Scientist: A leucine sits among acidic side chains on our target, a lipoyl-binding domain-containing protein from Bdellovibrionota. The binder facing it has 63 residues and two helices.

Target: MAAEGAPKSGEYQDGKLWFQRRSSVVTIGLTDMAIEEIGSVQKIDFPDEGEDFGKGEVVLTIDGSNGSIEVTTPAAGLVQSINEKLTEEPDTVTEDPLEEGWLIKLEIEDPSDLKEYA

Starting binder: NLSDFFTREELEMMREILKAQLKRDRERLKTAGGREAERLERSREIAYAIAFQVMVALRRLAQ

Folding the sequences together gives this model.
């Protein structure tokens, strides 16, 4: 097994977003800092499965009571899944942001792009 | 790499067709069971894998 050296987790977008990587799949969510800025979640505009994005492109927007956040990708990738629970239970984002409050999973082209977030 | 065989326009069309197929399959999976659900999951896995390669090819062409 080749060691890639890319981190398995990190924060990006000024500490507002976190990622966790398993192989080439990256799960993305909000940090407590982002939640403090936006307040309670009111709307999440999810992408579709199979939609592709370049590194740093906005993949979804979350509207909160105190403001909005544009969630960007940490690397180029294809949307593998969205957390569909959040369409009915958006409070999960603020109640459990680091686990059940995940937003999307992206399959990324090159995990070495994540080295800058180590 | 698919960019060795297809133009950018062809790859962009493939991307849209595959996105539509994935969306349709996900919607049908909400009410499917048994053999139909298994067929839809297999179809979704195949379409997703191809979509990933189309993305890689389109990004190569953009460089």

How do they meet?

Colleague: Nothing here is measured in a lab; structures and outcomes alike are computed. The binder's second helix covers that leucine, target Leu78, while its first offers positive charges to target Asp48, Glu49, Asp52 and Glu84.

Scientist: The first step is A51M+M55T. Binder Ala51 grazes target Leu78, and Met55 rests on target Asp52, Gly77 and Leu78. Good or bad for predicted binding?

Colleague: Very bad, with no reliable pose. Short, branched threonine may cover less surface, or the new methionine may crowd it.

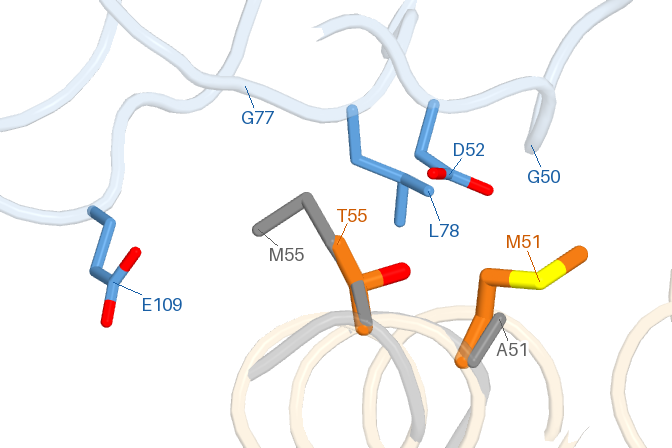
A51M+M55T near target Asp52, Gly77 and Leu78, with old side chains gray, new ones orange and target residues blue. Only one of the repeated predictions is pictured each time, with dashes for its possible hydrogen bonds; a bond that most other predictions lack is treated as absent in the text.

Scientist: Binder Arg15 forms a salt bridge with target Asp52. After R15L, does predicted binding go down?

Colleague: Yes, it goes down. The binder shifts, putting Leu15 against target Glu107. The charge pair probably helps set its position.

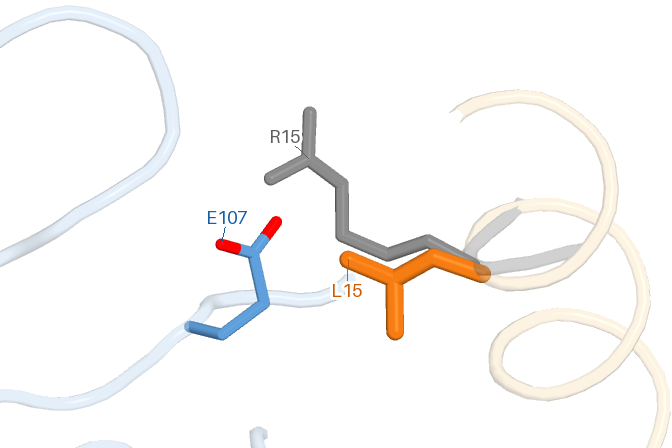
R15L beside target Glu107.

Scientist: Binder Lys19 touches target Gly50 and Glu51, and Lys23 pairs with target Asp48. If built, would K19Q+K23R beat the running best?

Colleague: Probably not; it is predicted to fall short, and its placement is uncertain. Losing a positive charge near these acids could be the cost.

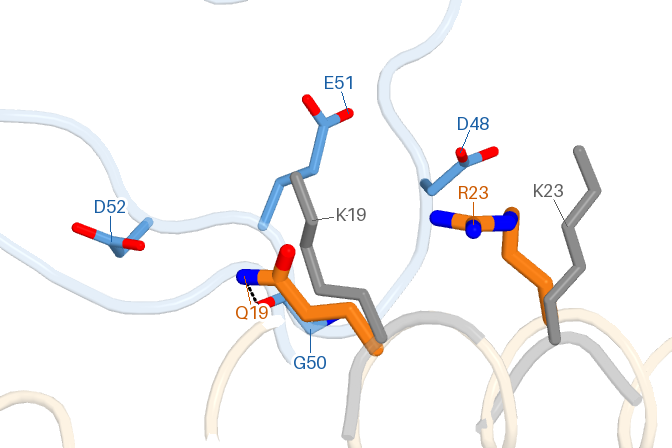
K19Q+K23R near target Asp48, Gly50 and Glu51.

Scientist: R15K+R26H+M55L changes the bridge to target Asp52, Arg26's bridges to target Glu49 and Glu84, and the methionine over target Leu78. Good or bad?

Colleague: Very bad in the prediction, with no dependable pose. Histidine is mostly uncharged and may not hold those acids, though any of the swaps could contribute.

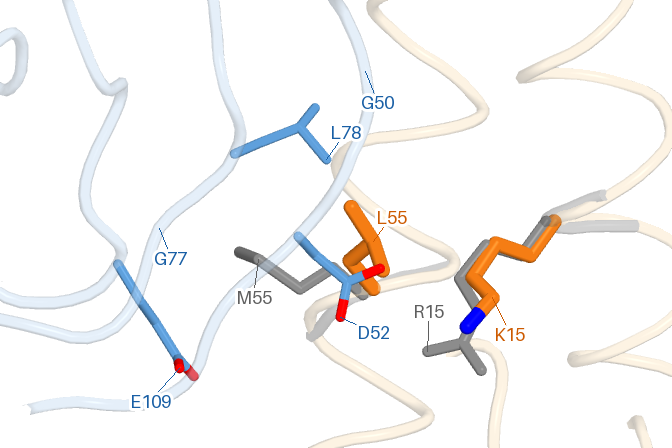
M55L and R15K near target Asp52 and Leu78.

Scientist: Binder Tyr48 lies on target Leu78, Gln80 and Glu107, hydrogen bonding to Glu107 and the Leu78 backbone. Met55 also covers Leu78. Does Y48F+M55F lower predicted binding?

Colleague: No, it goes up, making this the running best. Phe48 loses the hydrogen bonds but keeps the packing and adds target Val79, while Phe55 adds target Ala76. Binder Phe52 takes over from Val56 against target Glu109. Broader coverage by flat rings may explain the pair's gain.

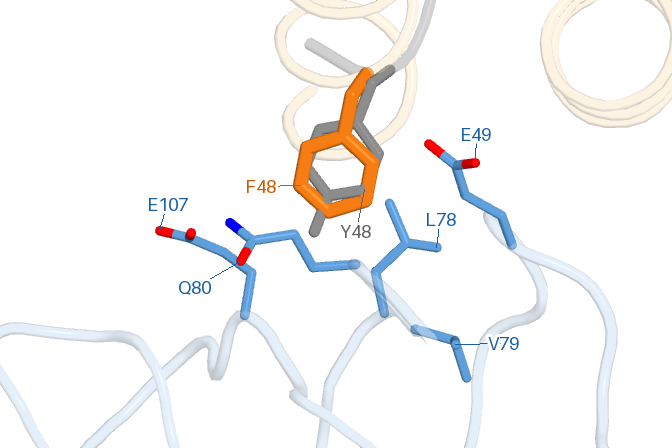
Y48F against target Leu78, Val79, Gln80 and Glu107.

Scientist: Now binder Lys19 touches target Gly50, Phe55 covers target Asp52 and Ala76 through Leu78, and Val56 brushes target Glu109. Would K19R+F55H+V56N beat the running best?

Colleague: Probably not; it is predicted to fall far short. Yet Arg19 bridges to target Asp48 and Glu51, His55 hydrogen bonds to Asp52, and binder Asn56 and Arg60 meet Glu109. Ala76 is uncovered, so perhaps polar contacts cannot replace phenylalanine's nonpolar packing.

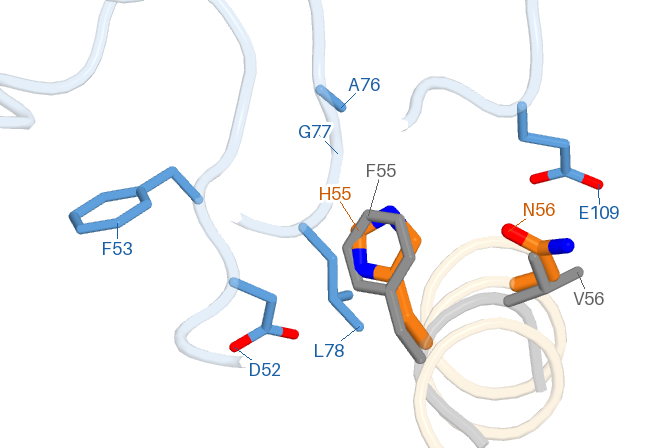
F55H and V56N near target Asp52, Ala76 and Glu109.

Scientist: Binder Arg15 pairs with target Asp52, while Arg59 touches target Ala76 and pairs with Glu109. Good or bad for predicted binding: R15L+R59L?

Colleague: Very bad, and no clear pose emerges. Leucine cannot form either salt bridge, which likely matters on so acidic a surface.

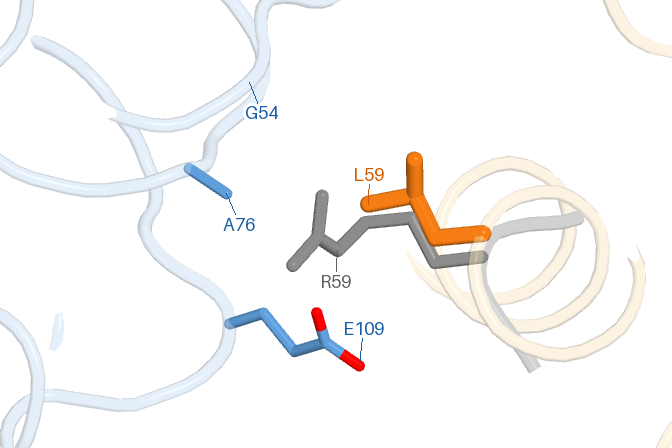
R59L near target Ala76 and Glu109.

Scientist: Binder Phe52 lies against target Leu78, Glu107, Ile108 and Glu109. After F52Y, does predicted binding drop?

Colleague: No, it rises, and the swap is kept. Tyr52 rests on Glu107 and Ile108 and hydrogen bonds to the Ile108 backbone, while binder Phe55 now reaches Glu109. The added hydroxyl probably anchors the ring.

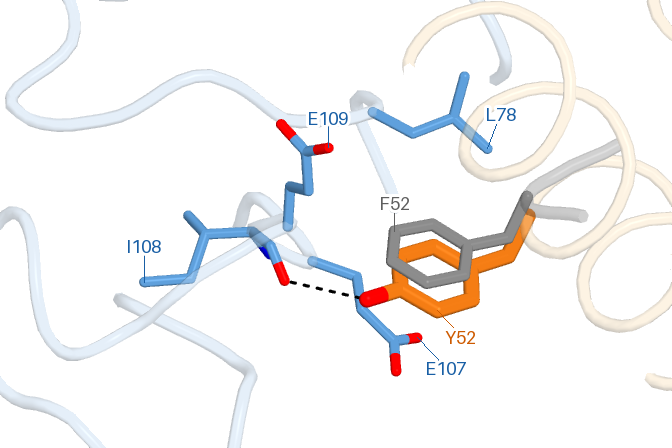
F52Y beside target Leu78, Glu107 and Ile108.

Scientist: Binder Lys19 touches target Gly50, whereas Glu27 and Val56 have no lasting contact. Would K19R+E27H+V56L, if made, outdo the running best?

Colleague: Most likely, yes, by the prediction, and all three carry forward. Arg19 bridges to target Asp48 and Glu51, Leu56 leans on target Glu109, and His27 stays free. Arginine's broad charged tip suits two acids, but the credit cannot be divided.

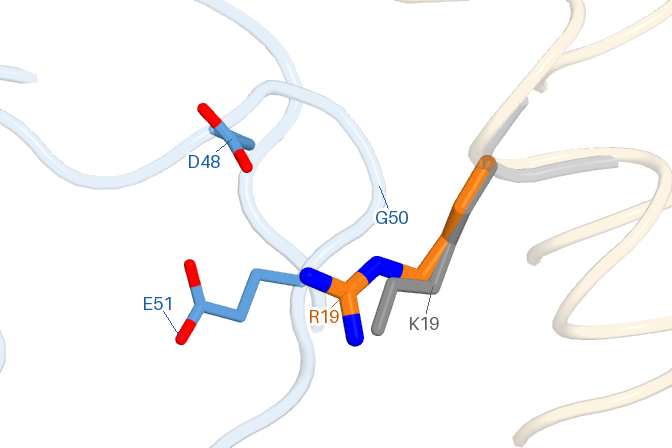
K19R near target Asp48, Gly50 and Glu51.

Scientist: Binder Arg26 bridges to target Glu49 and Glu84, Arg44 skims target Glu49 and Gln80, and Tyr52 holds the target's Ile108 backbone. Is R26F+R44M+Y52I good or bad?

Colleague: Very bad, as modelled, without a trustworthy pose. Removing two charges and the hydrogen-bonding ring plausibly loosens both helices' grip.

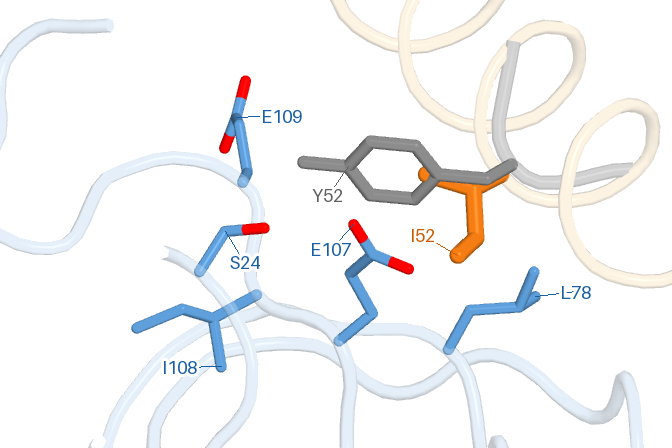
Y52I near target Glu107 and Ile108.

Scientist: Binder Arg19 pairs with target Asp48 and Glu51, Ser43 has no regular partner, and Phe48 covers target Leu78 through Gln80 and Glu107. Does R19K+S43R+F48R reduce predicted binding?

Colleague: Yes, sharply, leaving the pose unresolved. Even amid acids, a charge probably fits poorly over that leucine, although the other swaps may share the blame.

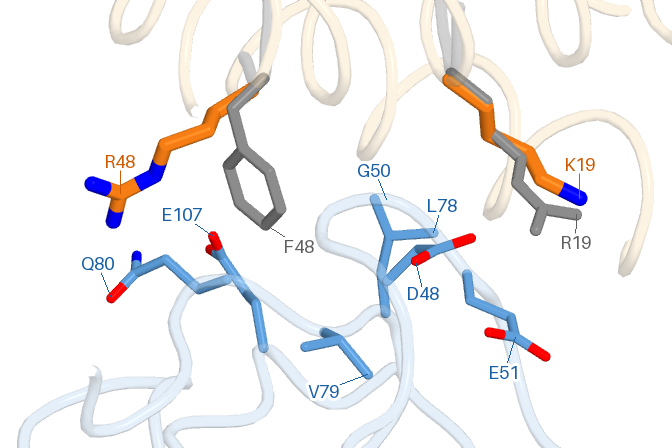
F48R and R19K near target Asp48, Glu51 and Leu78.

Scientist: Binder Lys30 makes no consistent contact. Would a K30R variant beat the running best?

Colleague: Probably not; they are predicted to be even, so it is not kept. Arg30 gains a salt bridge to target Glu84. Binder Arg26 already pairs with that acid, so another partner may add little.

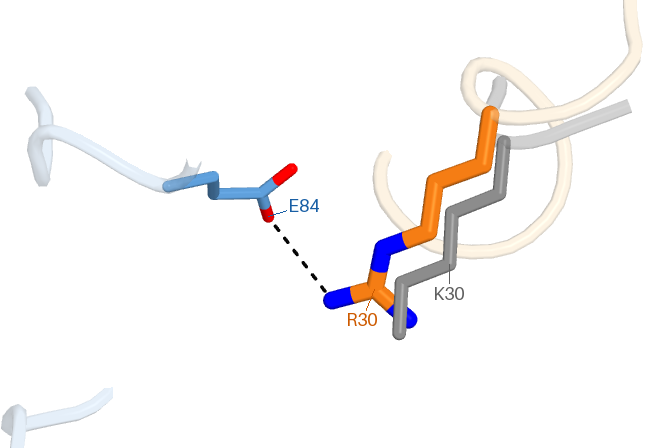
K30R beside target Glu84.

Scientist: K30R+A51G changes that free lysine and the binder alanine grazing target Leu78. Good or bad for predicted binding?

Colleague: Neither, and the running best stands. Arg30 again reaches target Glu84, and Gly51 still skims Leu78. The alanine's methyl group seems to contribute little.

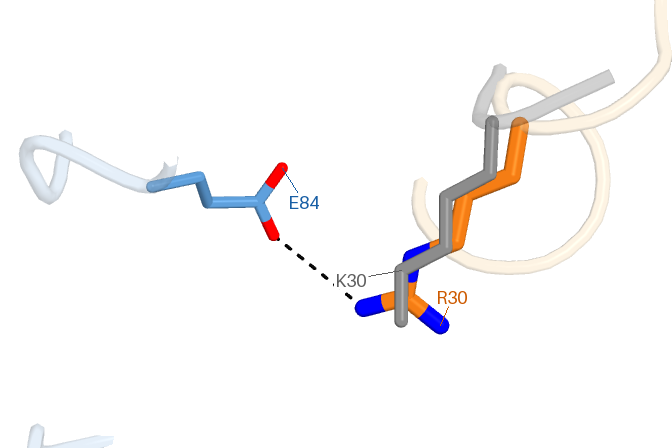
K30R near target Glu84.

Scientist: Binder Arg15 pairs with target Asp52, and Phe55 spans target Asp52, Ala76 through Leu78, and Glu109. After R15K+F55R, does predicted binding fall?

Colleague: Yes, steeply, with no convincing pose. Arginine may be a poor cover for that patch, and lysine's shorter reach could also hurt.

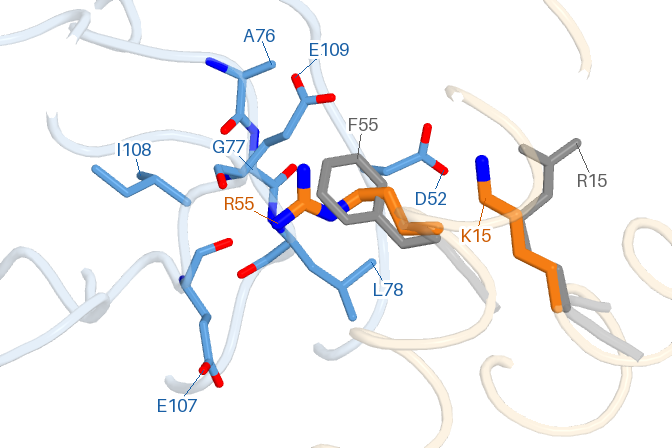
R15K+F55R near target Asp52, Ala76 and Leu78.

Scientist: Binder Phe5 and Arg28 lack stable target contacts, while Phe48 lies along the target's Leu78 strand. Would F5Y+R28K+F48T overtake the running best?

Colleague: Probably not; it is predicted to trail badly, with no settled pose. The likeliest cause is that threonine cannot fill the ring's space, though that swap is not isolated.

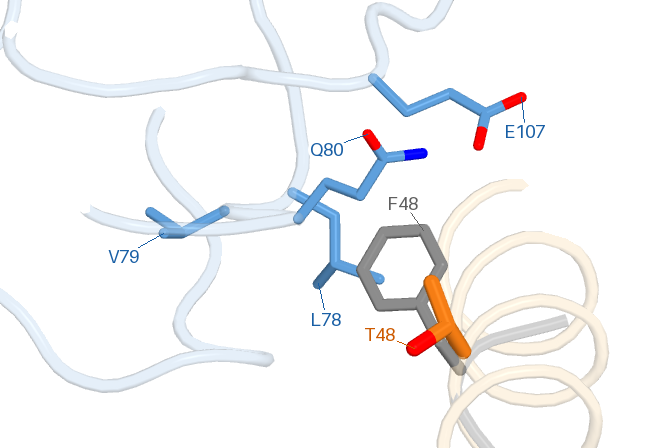
F48T near target Leu78, Val79 and Gln80.

Scientist: Binder Leu22 only brushes target Glu49 and Gly50. Good or bad: L22S?

Colleague: Very bad for predicted binding. Ser22 still grazes Glu49, so the contacts do not explain the loss.

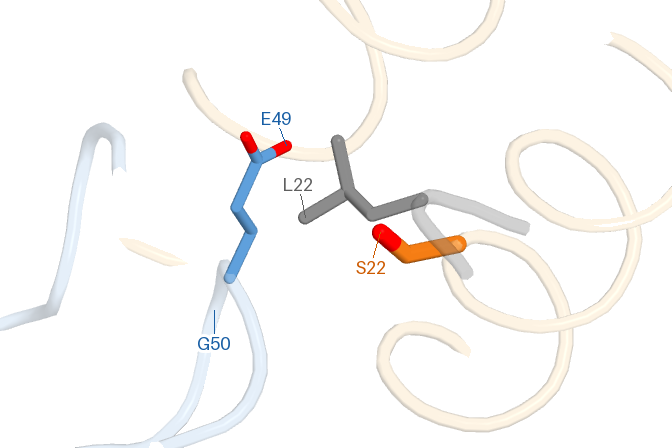
L22S beside target Glu49 and Gly50.

Scientist: With L22N at that same lightly touching position, does predicted binding go down?

Colleague: Yes, a long way. Asn22 also just skims target Glu49. Perhaps leucine supports the binder's helices or shelters nearby salt bridges as neither polar residue can.

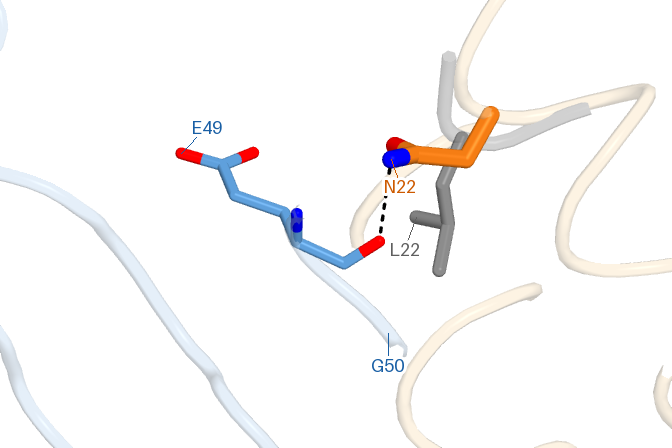
L22N beside target Glu49 and Gly50.

Scientist: L22N+F55M+R59K changes that leucine, the ring over target Ala76 through Leu78, and the arginine paired with target Glu109. Would it beat the running best?

Colleague: Probably not; it is modelled as far weaker, in a different pose. Asn22 hydrogen bonds to target Glu51, Met55 touches target Leu78 and Glu107, and Lys59 bonds with target Ser24 and Glu107. These contacts apparently cannot make up for the lost arrangement.

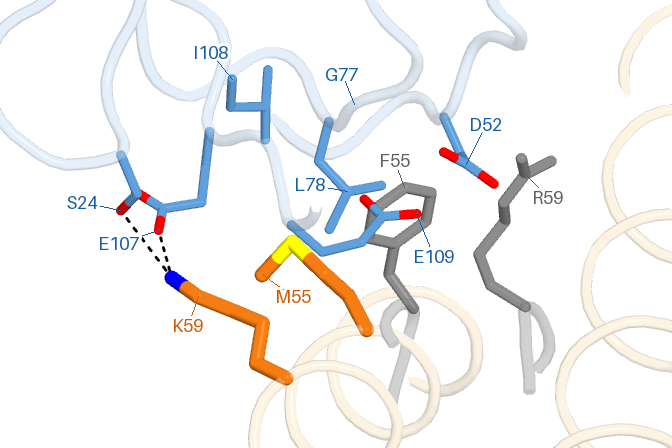
F55M and R59K near target Ser24, Leu78, Glu107 and Glu109.

Scientist: R19K+Y52F+F55M restores three starting residues, replacing the partners of target Asp48 and Glu51, the Ile108 backbone and the Ala76 patch. Good or bad?

Colleague: Very bad, by the prediction. Lys19 loses both bridges, Phe52 lacks the hydrogen bond, and Met55 misses target Ala76 and Glu109. Together these losses seem to outweigh binder Arg59's new bonds to target Asp52 and the Phe53 backbone.

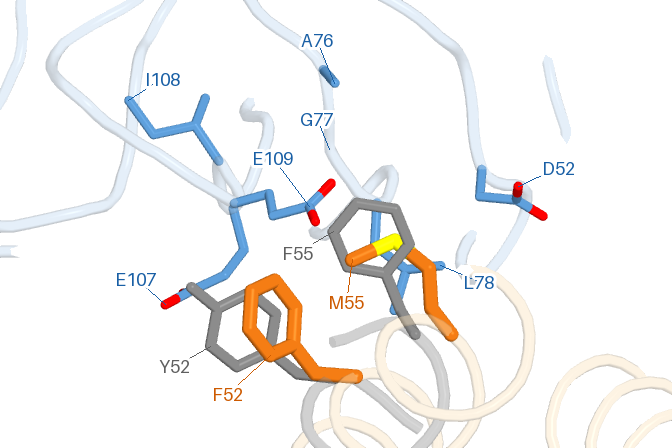
F55M and Y52F near target Ala76, Leu78 and Ile108.

Scientist: Which design comes out best overall?

Colleague: The one carrying K19R+E27H+Y48F+F52Y+M55F+V56L. It is predicted to bind far better than the start, with a confidently modelled interface.

Final binder: NLSDFFTREELEMMREILRAQLKRDRHRLKTAGGREAERLERSREIAFAIAYQVFLALRRLAQ

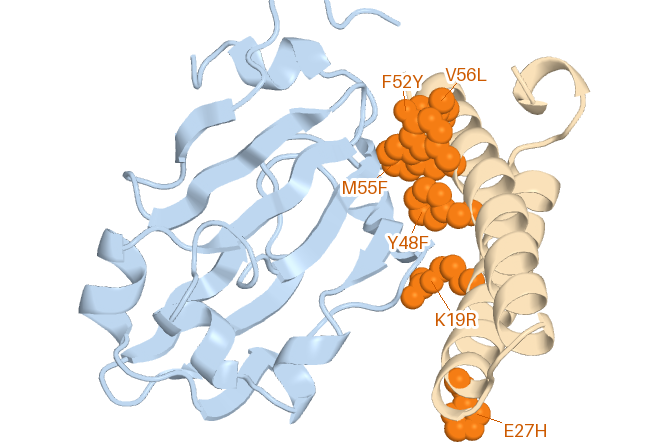
The final complex, with the target pale blue, the binder pale orange and side chains that differ from the start as orange spheres.

Scientist: So what does this target want from a binder?

Colleague: The predictions favor an aromatic center bordered by positive charge. On the binder's second helix, Phe48 and Phe55 cover target Leu78 and its neighbors, Tyr52 hydrogen bonds to the target's Ile108 backbone, and Leu56 rests on target Glu109. Binder arginines meet the target's acids: Arg15 with Asp52, Arg19 with Asp48 and Glu51, Arg26 with Glu49 and Glu84, and Arg59 with Glu109.

They also favor keeping binder Leu22, despite its light contact, and show no gain from an extra bridge at position 30. They argue against trading the bridging arginines for nonpolar residues, or the rings at 48 and 55 for small, polar or charged ones, though most of that evidence comes from combined swaps.